# Stepwise substitutions in a nanobody against a clostridial Smr domain

Target, an Smr domain-containing protein from Clostridia: MNAGIWELDLHGKNVLQAKQEVDAALKKADSSVYRLRIIHGFHGGTGIRSMLQEEYSYGREPKVKRIQGGVNPGITELVLRDY

Starting binder, a nanobody (VHH): QVQLAESGGGLVQPGGSLRLSCSASGGIVLTGPMGWYRQAPGKQRELVASIGNIVDDKTNYADSVKGRFTISRDNVEKRVYLEMNNLKPEDTAVYYCNAKVSGENYWGQGTQVTVSS

A model of the two together, with the target as the first chain:
């Protein structure tokens, strides 16, 4: 079930580093990647989660069709393609 | 349950080359940090080469293989490779891939590399 999903583990990164890595992954992802799963945690703070909501919601990044929560609050998914 | 599978091992003469490949079951793309390890009979398992995640692909090598081995990631083929050149008898070992998938570390079953005349 993970063939079109890229997981990006951002634990330990600050908000700037996290944004840079997400943007790099978006640039590298080809049409076979329909979802970018960001593992960011939430017990040490919500800065990365908040940044993801601010930067990738509402069409602010054209490659991201929508943003949604993952299986727990430490995971956020960026939906890149809806098939 | 994720399973890693190594391939490309075999018997080769000194000075020869092999390319090892690692993939995950279920078509999972190996996007996290990854390493190749080896274990010779009677010895402890040692790191041979490592590569960072899919967007920060810095590589590191054991001194004994630096300049001869190359780790790489191919996102199209969904595989991670270890290219081994100028092989020496001391490279004889079972080679294992290790990868982080969904936050957990997984190990393959290993592939035998034997360098002998």
């Amino acid at each position: 079930m993970n063939a079109g999903i890229w997981e990006l583990d951002l634990h330990g990164k600050n908000v700037l580093q996290a944004k840079q890595e997400v943007d790099a992954a978006l640039k590298k992802a080809d049409s076979s990647v329909y979802r970018l799963r960001i593992i960011h945690g939430f017990h040490g703070g919500t800065g990365i989660r908040s940044m993801l909501q601010e930067e990738y919601s509402y069409g602010r990044e054209p490659k991201v069709k929508r943003i949604q929560g993952g299986v727990n609050p430490g995971i956020t998914e960026l939906v890149l393609r809806d098939y | 349950q994720v399973q890693l599978a190594e391939s490309g091992g075999g018997l080769v003469q000194p000075g020869g080359s092999l390319r090892l490949s690692c993939s995950a079951s279920g078509g999972i793309v190996l996007t996290g940090p990854m390493g190749w390890y080896r274990q010779a009979p009677g010895k402890q398992r040692e790191l041979v080469a490592s590569i960072g995640n899919i967007v920060d692909d810095k590589t590191n090598y054991a001194d004994s293989v630096k300049g001869r081995f190359t780790i790489s990631r191919d996102n199209v083929e969904k595989r991670v490779y270890l290219e081994m050149n100028n092989l020496k008898p001391e490279d004889t070992a079972v080679y294992y891939c290790n990868a982080k998938v969904s936050g957990e570390n997984y190990w393959g079953q290993g592939t035998q590399v034997t360098v002998s005349s």

The target site comprised a helical surface (Q20, E21, A24, A25, K28), strand residues (I5 to D9, I39) and loop residues (M1, A3, L10, H11, K13). Numbering runs sequentially along each chain, without an antibody scheme. Every structure and effect reported here was computed, and none was measured.

Each step altered the binder's CDR loops and was compared with the incumbent, the best design so far. The starting nanobody, the first incumbent, could not be placed reliably on the target.

## Step 1: G27H + I54L

Neither G27 in CDR1 nor I54 in CDR2 had defined contacts. The double mutant looked like a step backward in predicted binding. It too lacked a reliable pose, leaving no contacts to explain the decline.

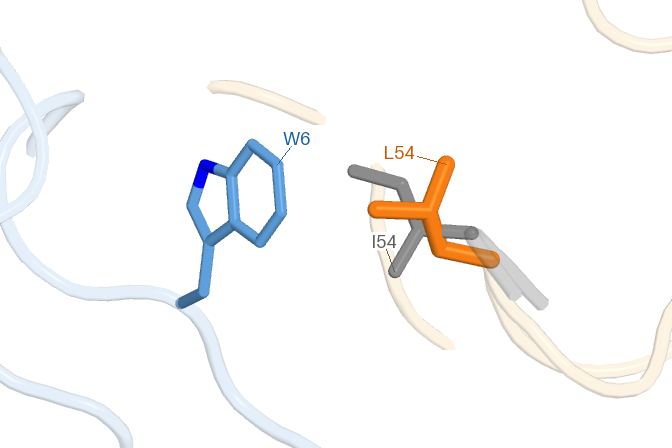
I54L near target W6, with the old side chain gray, the new one orange and target residues blue. Only one of the repeated predictions is pictured each time, with dashes for its possible hydrogen bonds; the text counts only contacts that most of the models share.

## Step 2: T31N + V55N

Asparagine replaced T31 in CDR1 and V55 in CDR2, neither of which had known partners. The computed verdict was that binding worsened. The complex remained uncertain, and the two effects could not be separated.

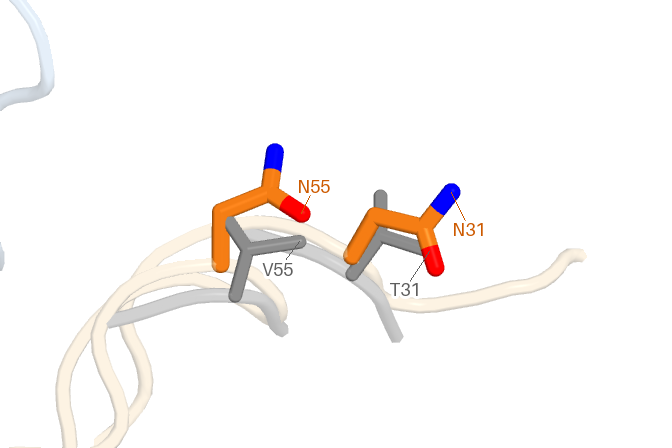
T31N + V55N, with the old binder overlaid on the new pose and no target residue close enough to draw.

## Step 3: I28Y + T31I

Two CDR1 residues without established contacts, I28 and T31, became aromatic and hydrophobic, respectively. The variant was expected to fall short of the incumbent. Again, no dependable pose emerged to suggest why.

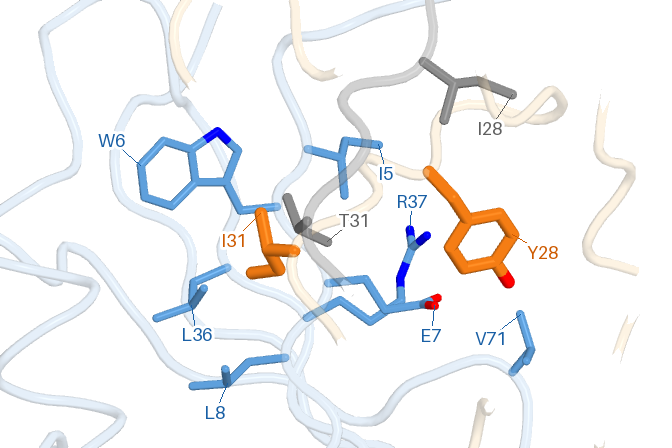
I28Y + T31I near target residues including I5, W6, E7 and L8.

## Step 4: V55G

V55 in CDR2, still without assigned contacts, lost its side chain. With glycine in place, the binder was predicted to outperform the incumbent. A credible pose appeared, with G55 grazing target L8, Q20, E21, A24 and A25. Removing the branched side chain probably let the loop settle against the helix. V55G was carried forward.

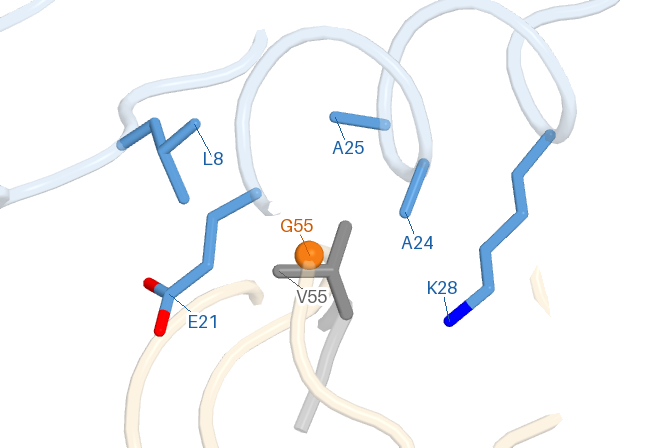
V55G beside target L8, E21, A24, A25 and K28.

## Step 5: G103Y

G103 in CDR3 lay in light contact with target D9. Tyrosine there strongly disfavored predicted binding. The pose became unreliable, perhaps because this version of the interface could not accommodate the large ring.

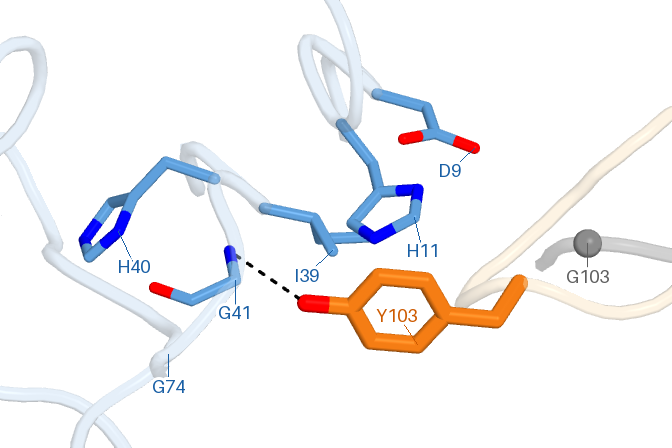
G103Y near target residues including D9, H11 and I39.

## Step 6: S102G

S102 in CDR3 formed a hydrogen bond with target E7. Set against the incumbent, the glycine variant was far inferior in modelled binding. It had no secure placement. Losing the hydroxyl, and loosening the backbone, plausibly removed an anchor to the strand.

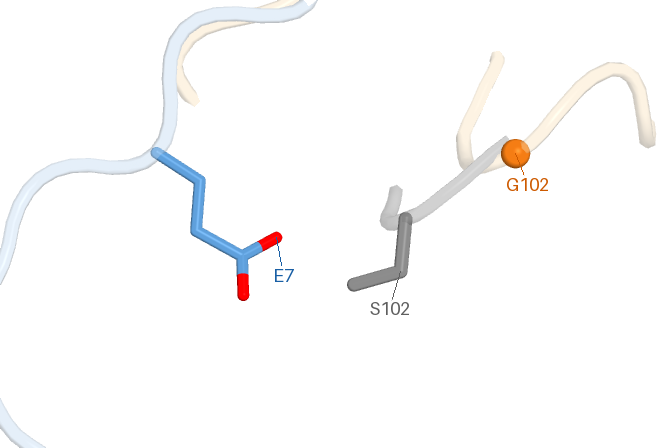
S102G overlaid on the incumbent's pose, beside target E7.

## Step 7: G26M

G26 in CDR1 only brushed target M1. In the prediction, the methionine mutant looked like a large step backward. The model no longer settled on a pose, a result that so slight a contact did not explain.

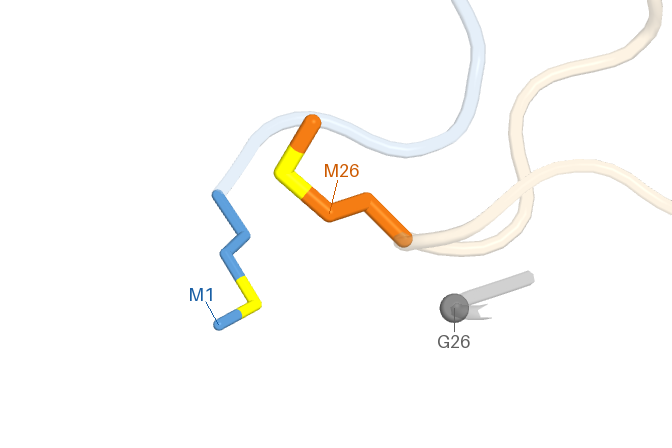
G26M near target M1.

## Step 8: G26I + S102L

Aliphatic side chains replaced G26, which grazed target M1, and S102, which hydrogen-bonded to target E7. Computed binding worsened sharply, and the pose was lost. Leucine cannot supply serine's side-chain hydrogen bond, which fitted step 6, although G26I may also have contributed.

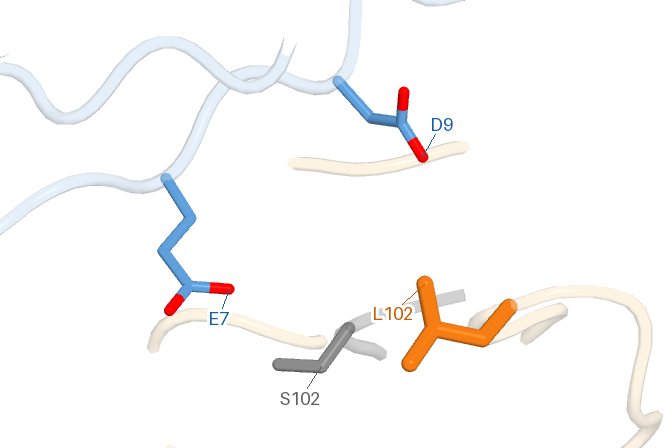
S102L overlaid on the incumbent's pose, beside target E7 and D9.

## Step 9: G26N + N53D

G26 lay at the fringe by target M1, while N53 in CDR2 rested on target L8 and hydrogen-bonded to E21. The variant was expected to fall far short of the incumbent. It could not be placed with confidence. Aspartate would set a negative charge against target E21, a likely cost, but N53D was never tested alone.

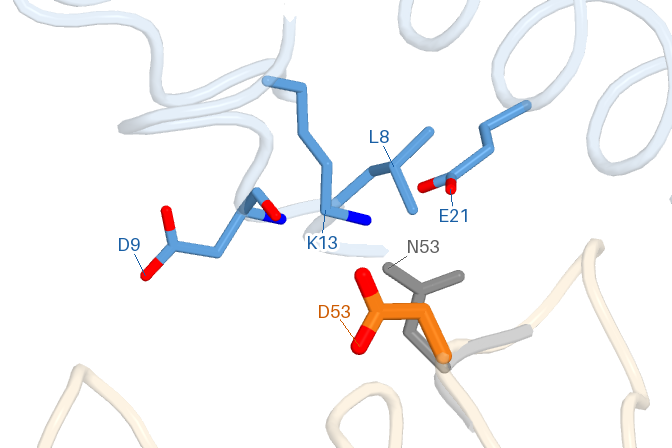
N53D overlaid on the incumbent's pose, among target L8, D9, K13 and E21.

## Step 10: I28L + D57K

I28 in CDR1 lay against target M1, and D57 in CDR2 formed a salt bridge with target K28. With both replaced, the binder was predicted to underperform the incumbent by a wide margin. Its placement became uncertain. The charge reversal could have turned attraction into repulsion, though the role of I28L was unresolved.

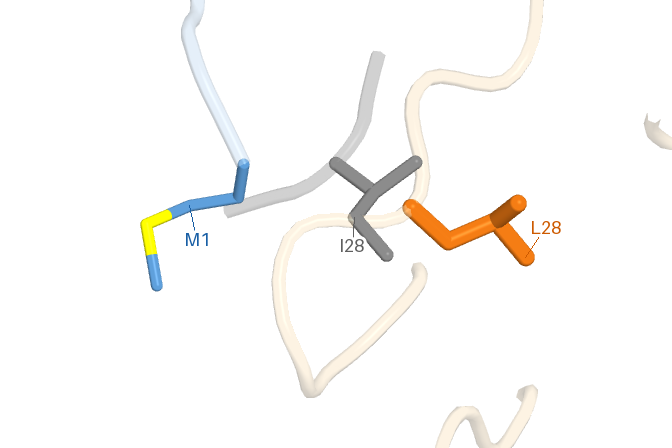
I28L overlaid on the incumbent's pose, beside target M1.

## Step 11: V29L + D56F

V29 in CDR1 packed against target A3, and D56 in CDR2 sat near the similarly charged target E21. Together, the substitutions strongly favored predicted binding.

L29 kept the A3 contact, while F56 lay across target Q20, E21 and A24. Binder P33, I54 and K78 gained packing against target D9, K28 and W6, respectively. The backbone hydrogen bond from binder I54 to target K28 disappeared, as did the packing of binder N75 on target W6.

Phenylalanine probably helped by removing repulsion and covering nonpolar parts of the helix, but its share was not isolated. Both substitutions joined V55G in the new incumbent.

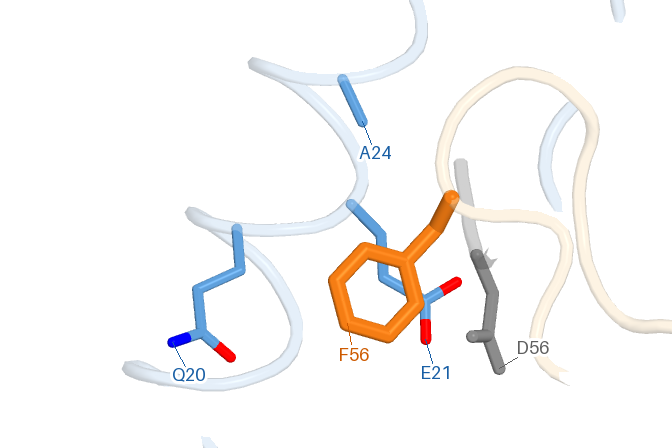
D56F beside target Q20, E21 and A24.

## Step 12: G27A + L29H

In CDR1, G27 skimmed target M1 and L29 rested on target A3. The variant's modelled binding was essentially indistinguishable from the incumbent's. A27 still skimmed M1, and H29 packed against target W6 instead, while binder I54 and K78 lost their packing on target K28 and W6. Gains and losses may have cancelled, and the incumbent stayed.

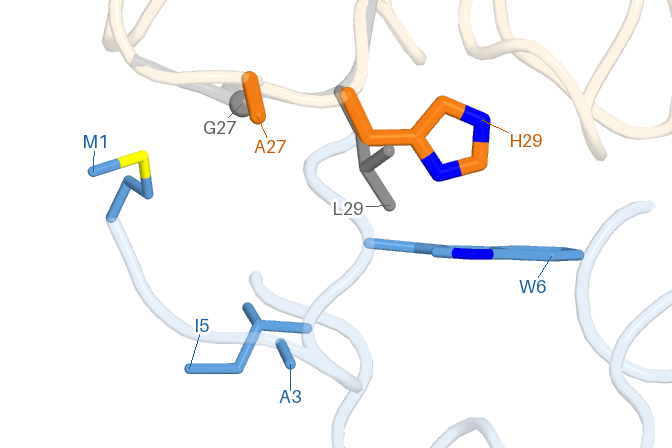
G27A + L29H near target M1, A3, I5 and W6.

## Step 13: G103H

G103 lightly touched target D9 and I39. The histidine mutant looked like a wash in the prediction. H103 packed against and hydrogen-bonded to target D9 and H11, but binder L29, K78 and K100 lost packing on target A3, W6 and D9, respectively. Unlike tyrosine in the earlier design, this ring was accommodated, apparently by trading contacts. It was not retained.

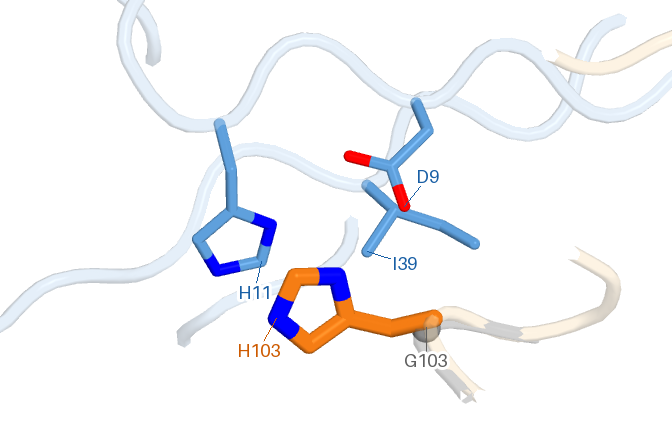
G103H beside target D9, H11 and I39.

## Step 14: G26Y

G26 still made only glancing contact with target M1. With tyrosine there, computed binding held steady, and the incumbent remained. Y26 likewise just brushed M1. Its tolerance argued against simple bulk as the explanation for step 7, although the surrounding design had since changed.

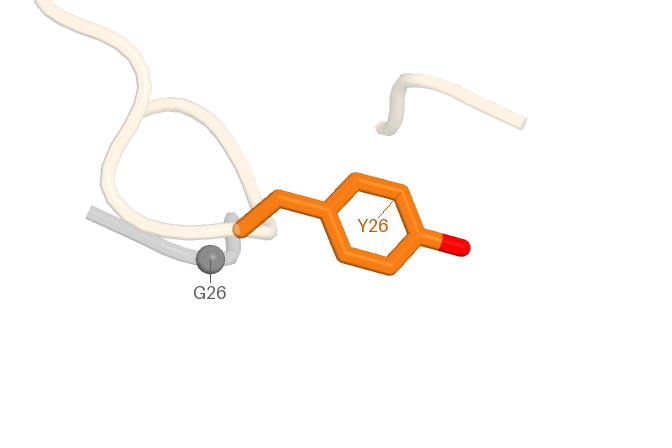
G26Y, with no target residue close enough to draw.

## Step 15: T31D

T31 packed against target W6 and hydrogen-bonded to the backbone of target E7. Given aspartate there, the variant was expected to fall well below the incumbent. D31 kept the hydrogen bond but left W6 and pressed against the negatively charged E7. Binder L29, I54 and K78 also lost packing contacts. Repulsion and lost packing probably outweighed the surviving bond.

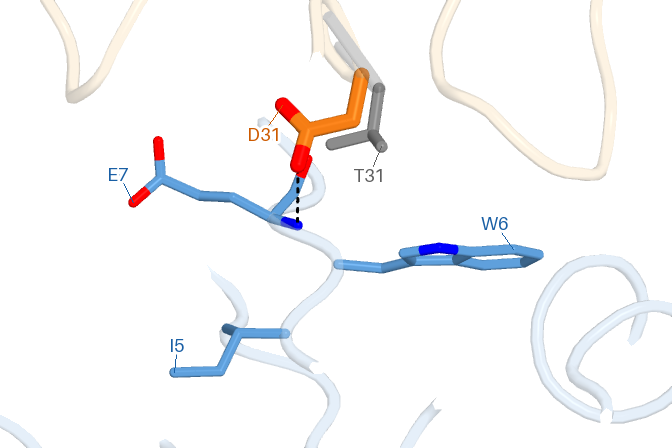
T31D beside target I5, W6 and E7.

## Step 16: T31E + G103M

T31 engaged target W6 and E7, while G103 grazed target D9 and I39. The doubly substituted binder was predicted to perform far worse than the incumbent. No trustworthy pose remained. Another acid beside target E7 fitted the lesson of step 15, though G103M could have added to the loss.

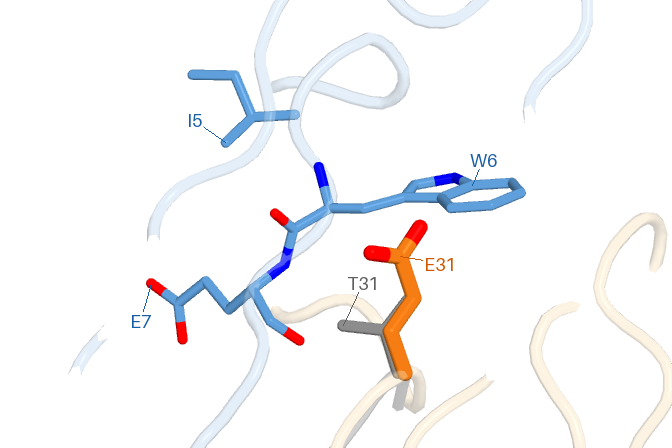
T31E overlaid on the incumbent's pose, beside target I5, W6 and E7.

## Step 17: G55H

G55 sat lightly against target A24, A25 and K28. Histidine at this position heavily disfavored predicted binding, and the pose dissolved. Together with the gain from removing valine, this suggested that the helix left little room for a side chain.

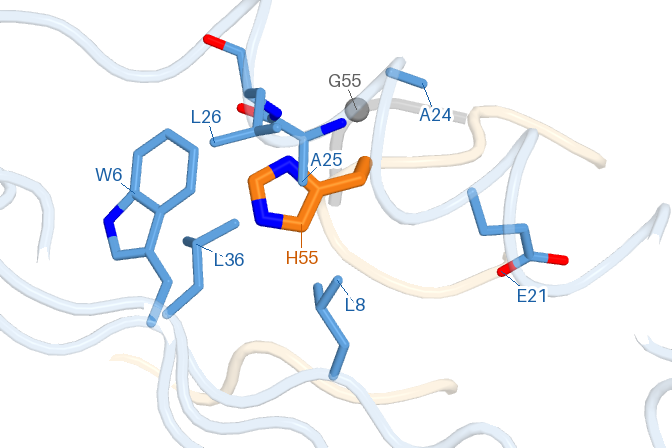
G55H overlaid on the incumbent's pose, near target residues including L8, E21, A24 and A25.

## Step 18: P33S + I54L

P33 in CDR1 rested on target D9, and I54 packed against target W6 and K28. Compared with the incumbent, the variant's modelled binding was much inferior. Its orientation was uncertain. Either the loss of proline's rigidity or the altered branching at position 54 could have spoiled the fit.

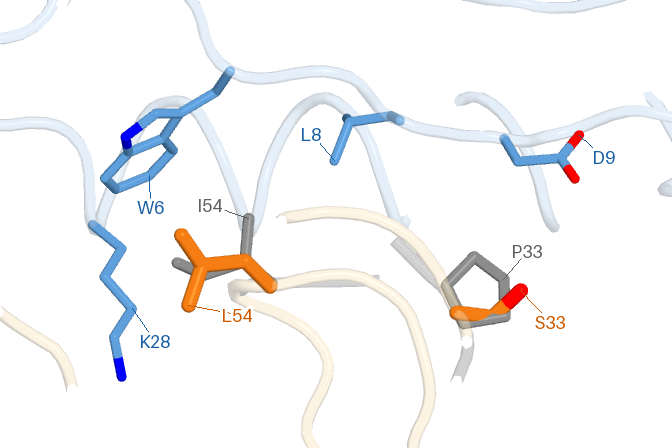
P33S + I54L near target W6, L8, D9 and K28.

## Step 19: T31N + I54P

Both T31 and I54 packed against target W6, and they also contacted target E7 and K28, respectively. The mutant looked like a major step backward in predicted binding. It had no dependable pose. Changing two partners of W6 may have undone that packing, but neither substitution could be blamed alone.

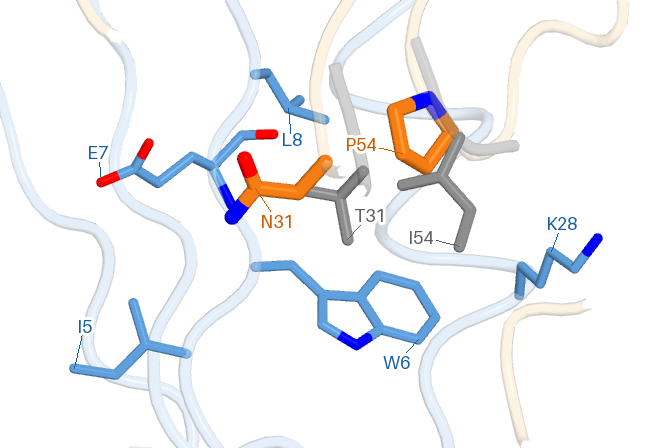
T31N + I54P overlaid on the incumbent's pose, near target I5, W6, E7, L8 and K28.

## The final design and what the predictions favored

The best design, from step 11, carried V29L + V55G + D56F. It had a confidently modelled interface and far better predicted binding than the start.

Final binder: QVQLAESGGGLVQPGGSLRLSCSASGGILLTGPMGWYRQAPGKQRELVASIGNIGFDKTNYADSVKGRFTISRDNVEKRVYLEMNNLKPEDTAVYYCNAKVSGENYWGQGTQVTVSS

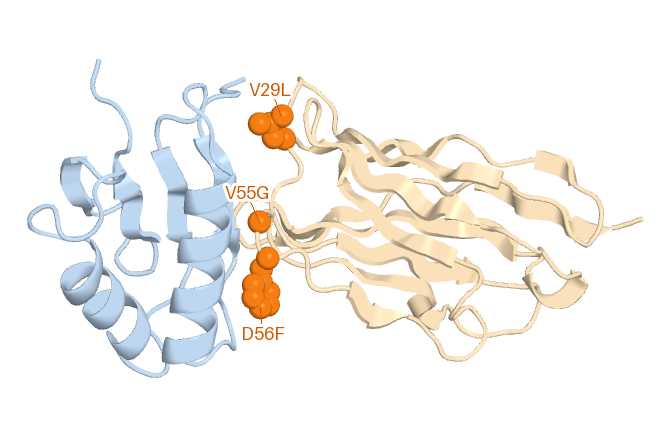
The final complex, with the target pale blue, the binder pale orange and side chains that differ from the start as orange spheres.

At the target helix, the predictions favored glycine at binder position 55, beside a neutral, aromatic F56. Polar partners flanked them: binder N53 hydrogen-bonded to target E21 and the D9 backbone, D57 formed a salt bridge with target K28, and framework N75 hydrogen-bonded to that same lysine.

Along the strand, they favored packing around target W6, supplied by binder T31, I54 and framework K78. The small hydroxyl residues T31 and S102 hydrogen-bonded to target E7, while binder P33 and K100 met target D9, the latter through a salt bridge. Binder positions 26, 27, 29 and 103 accepted some changes in the final background, without predicted gain.

The clearest things to avoid were bulk at binder position 55, an acid at 31 and loss of the serine at 102. Paired substitutions also cautioned, less firmly, against placing acids near target E21 or a positive charge opposite target K28.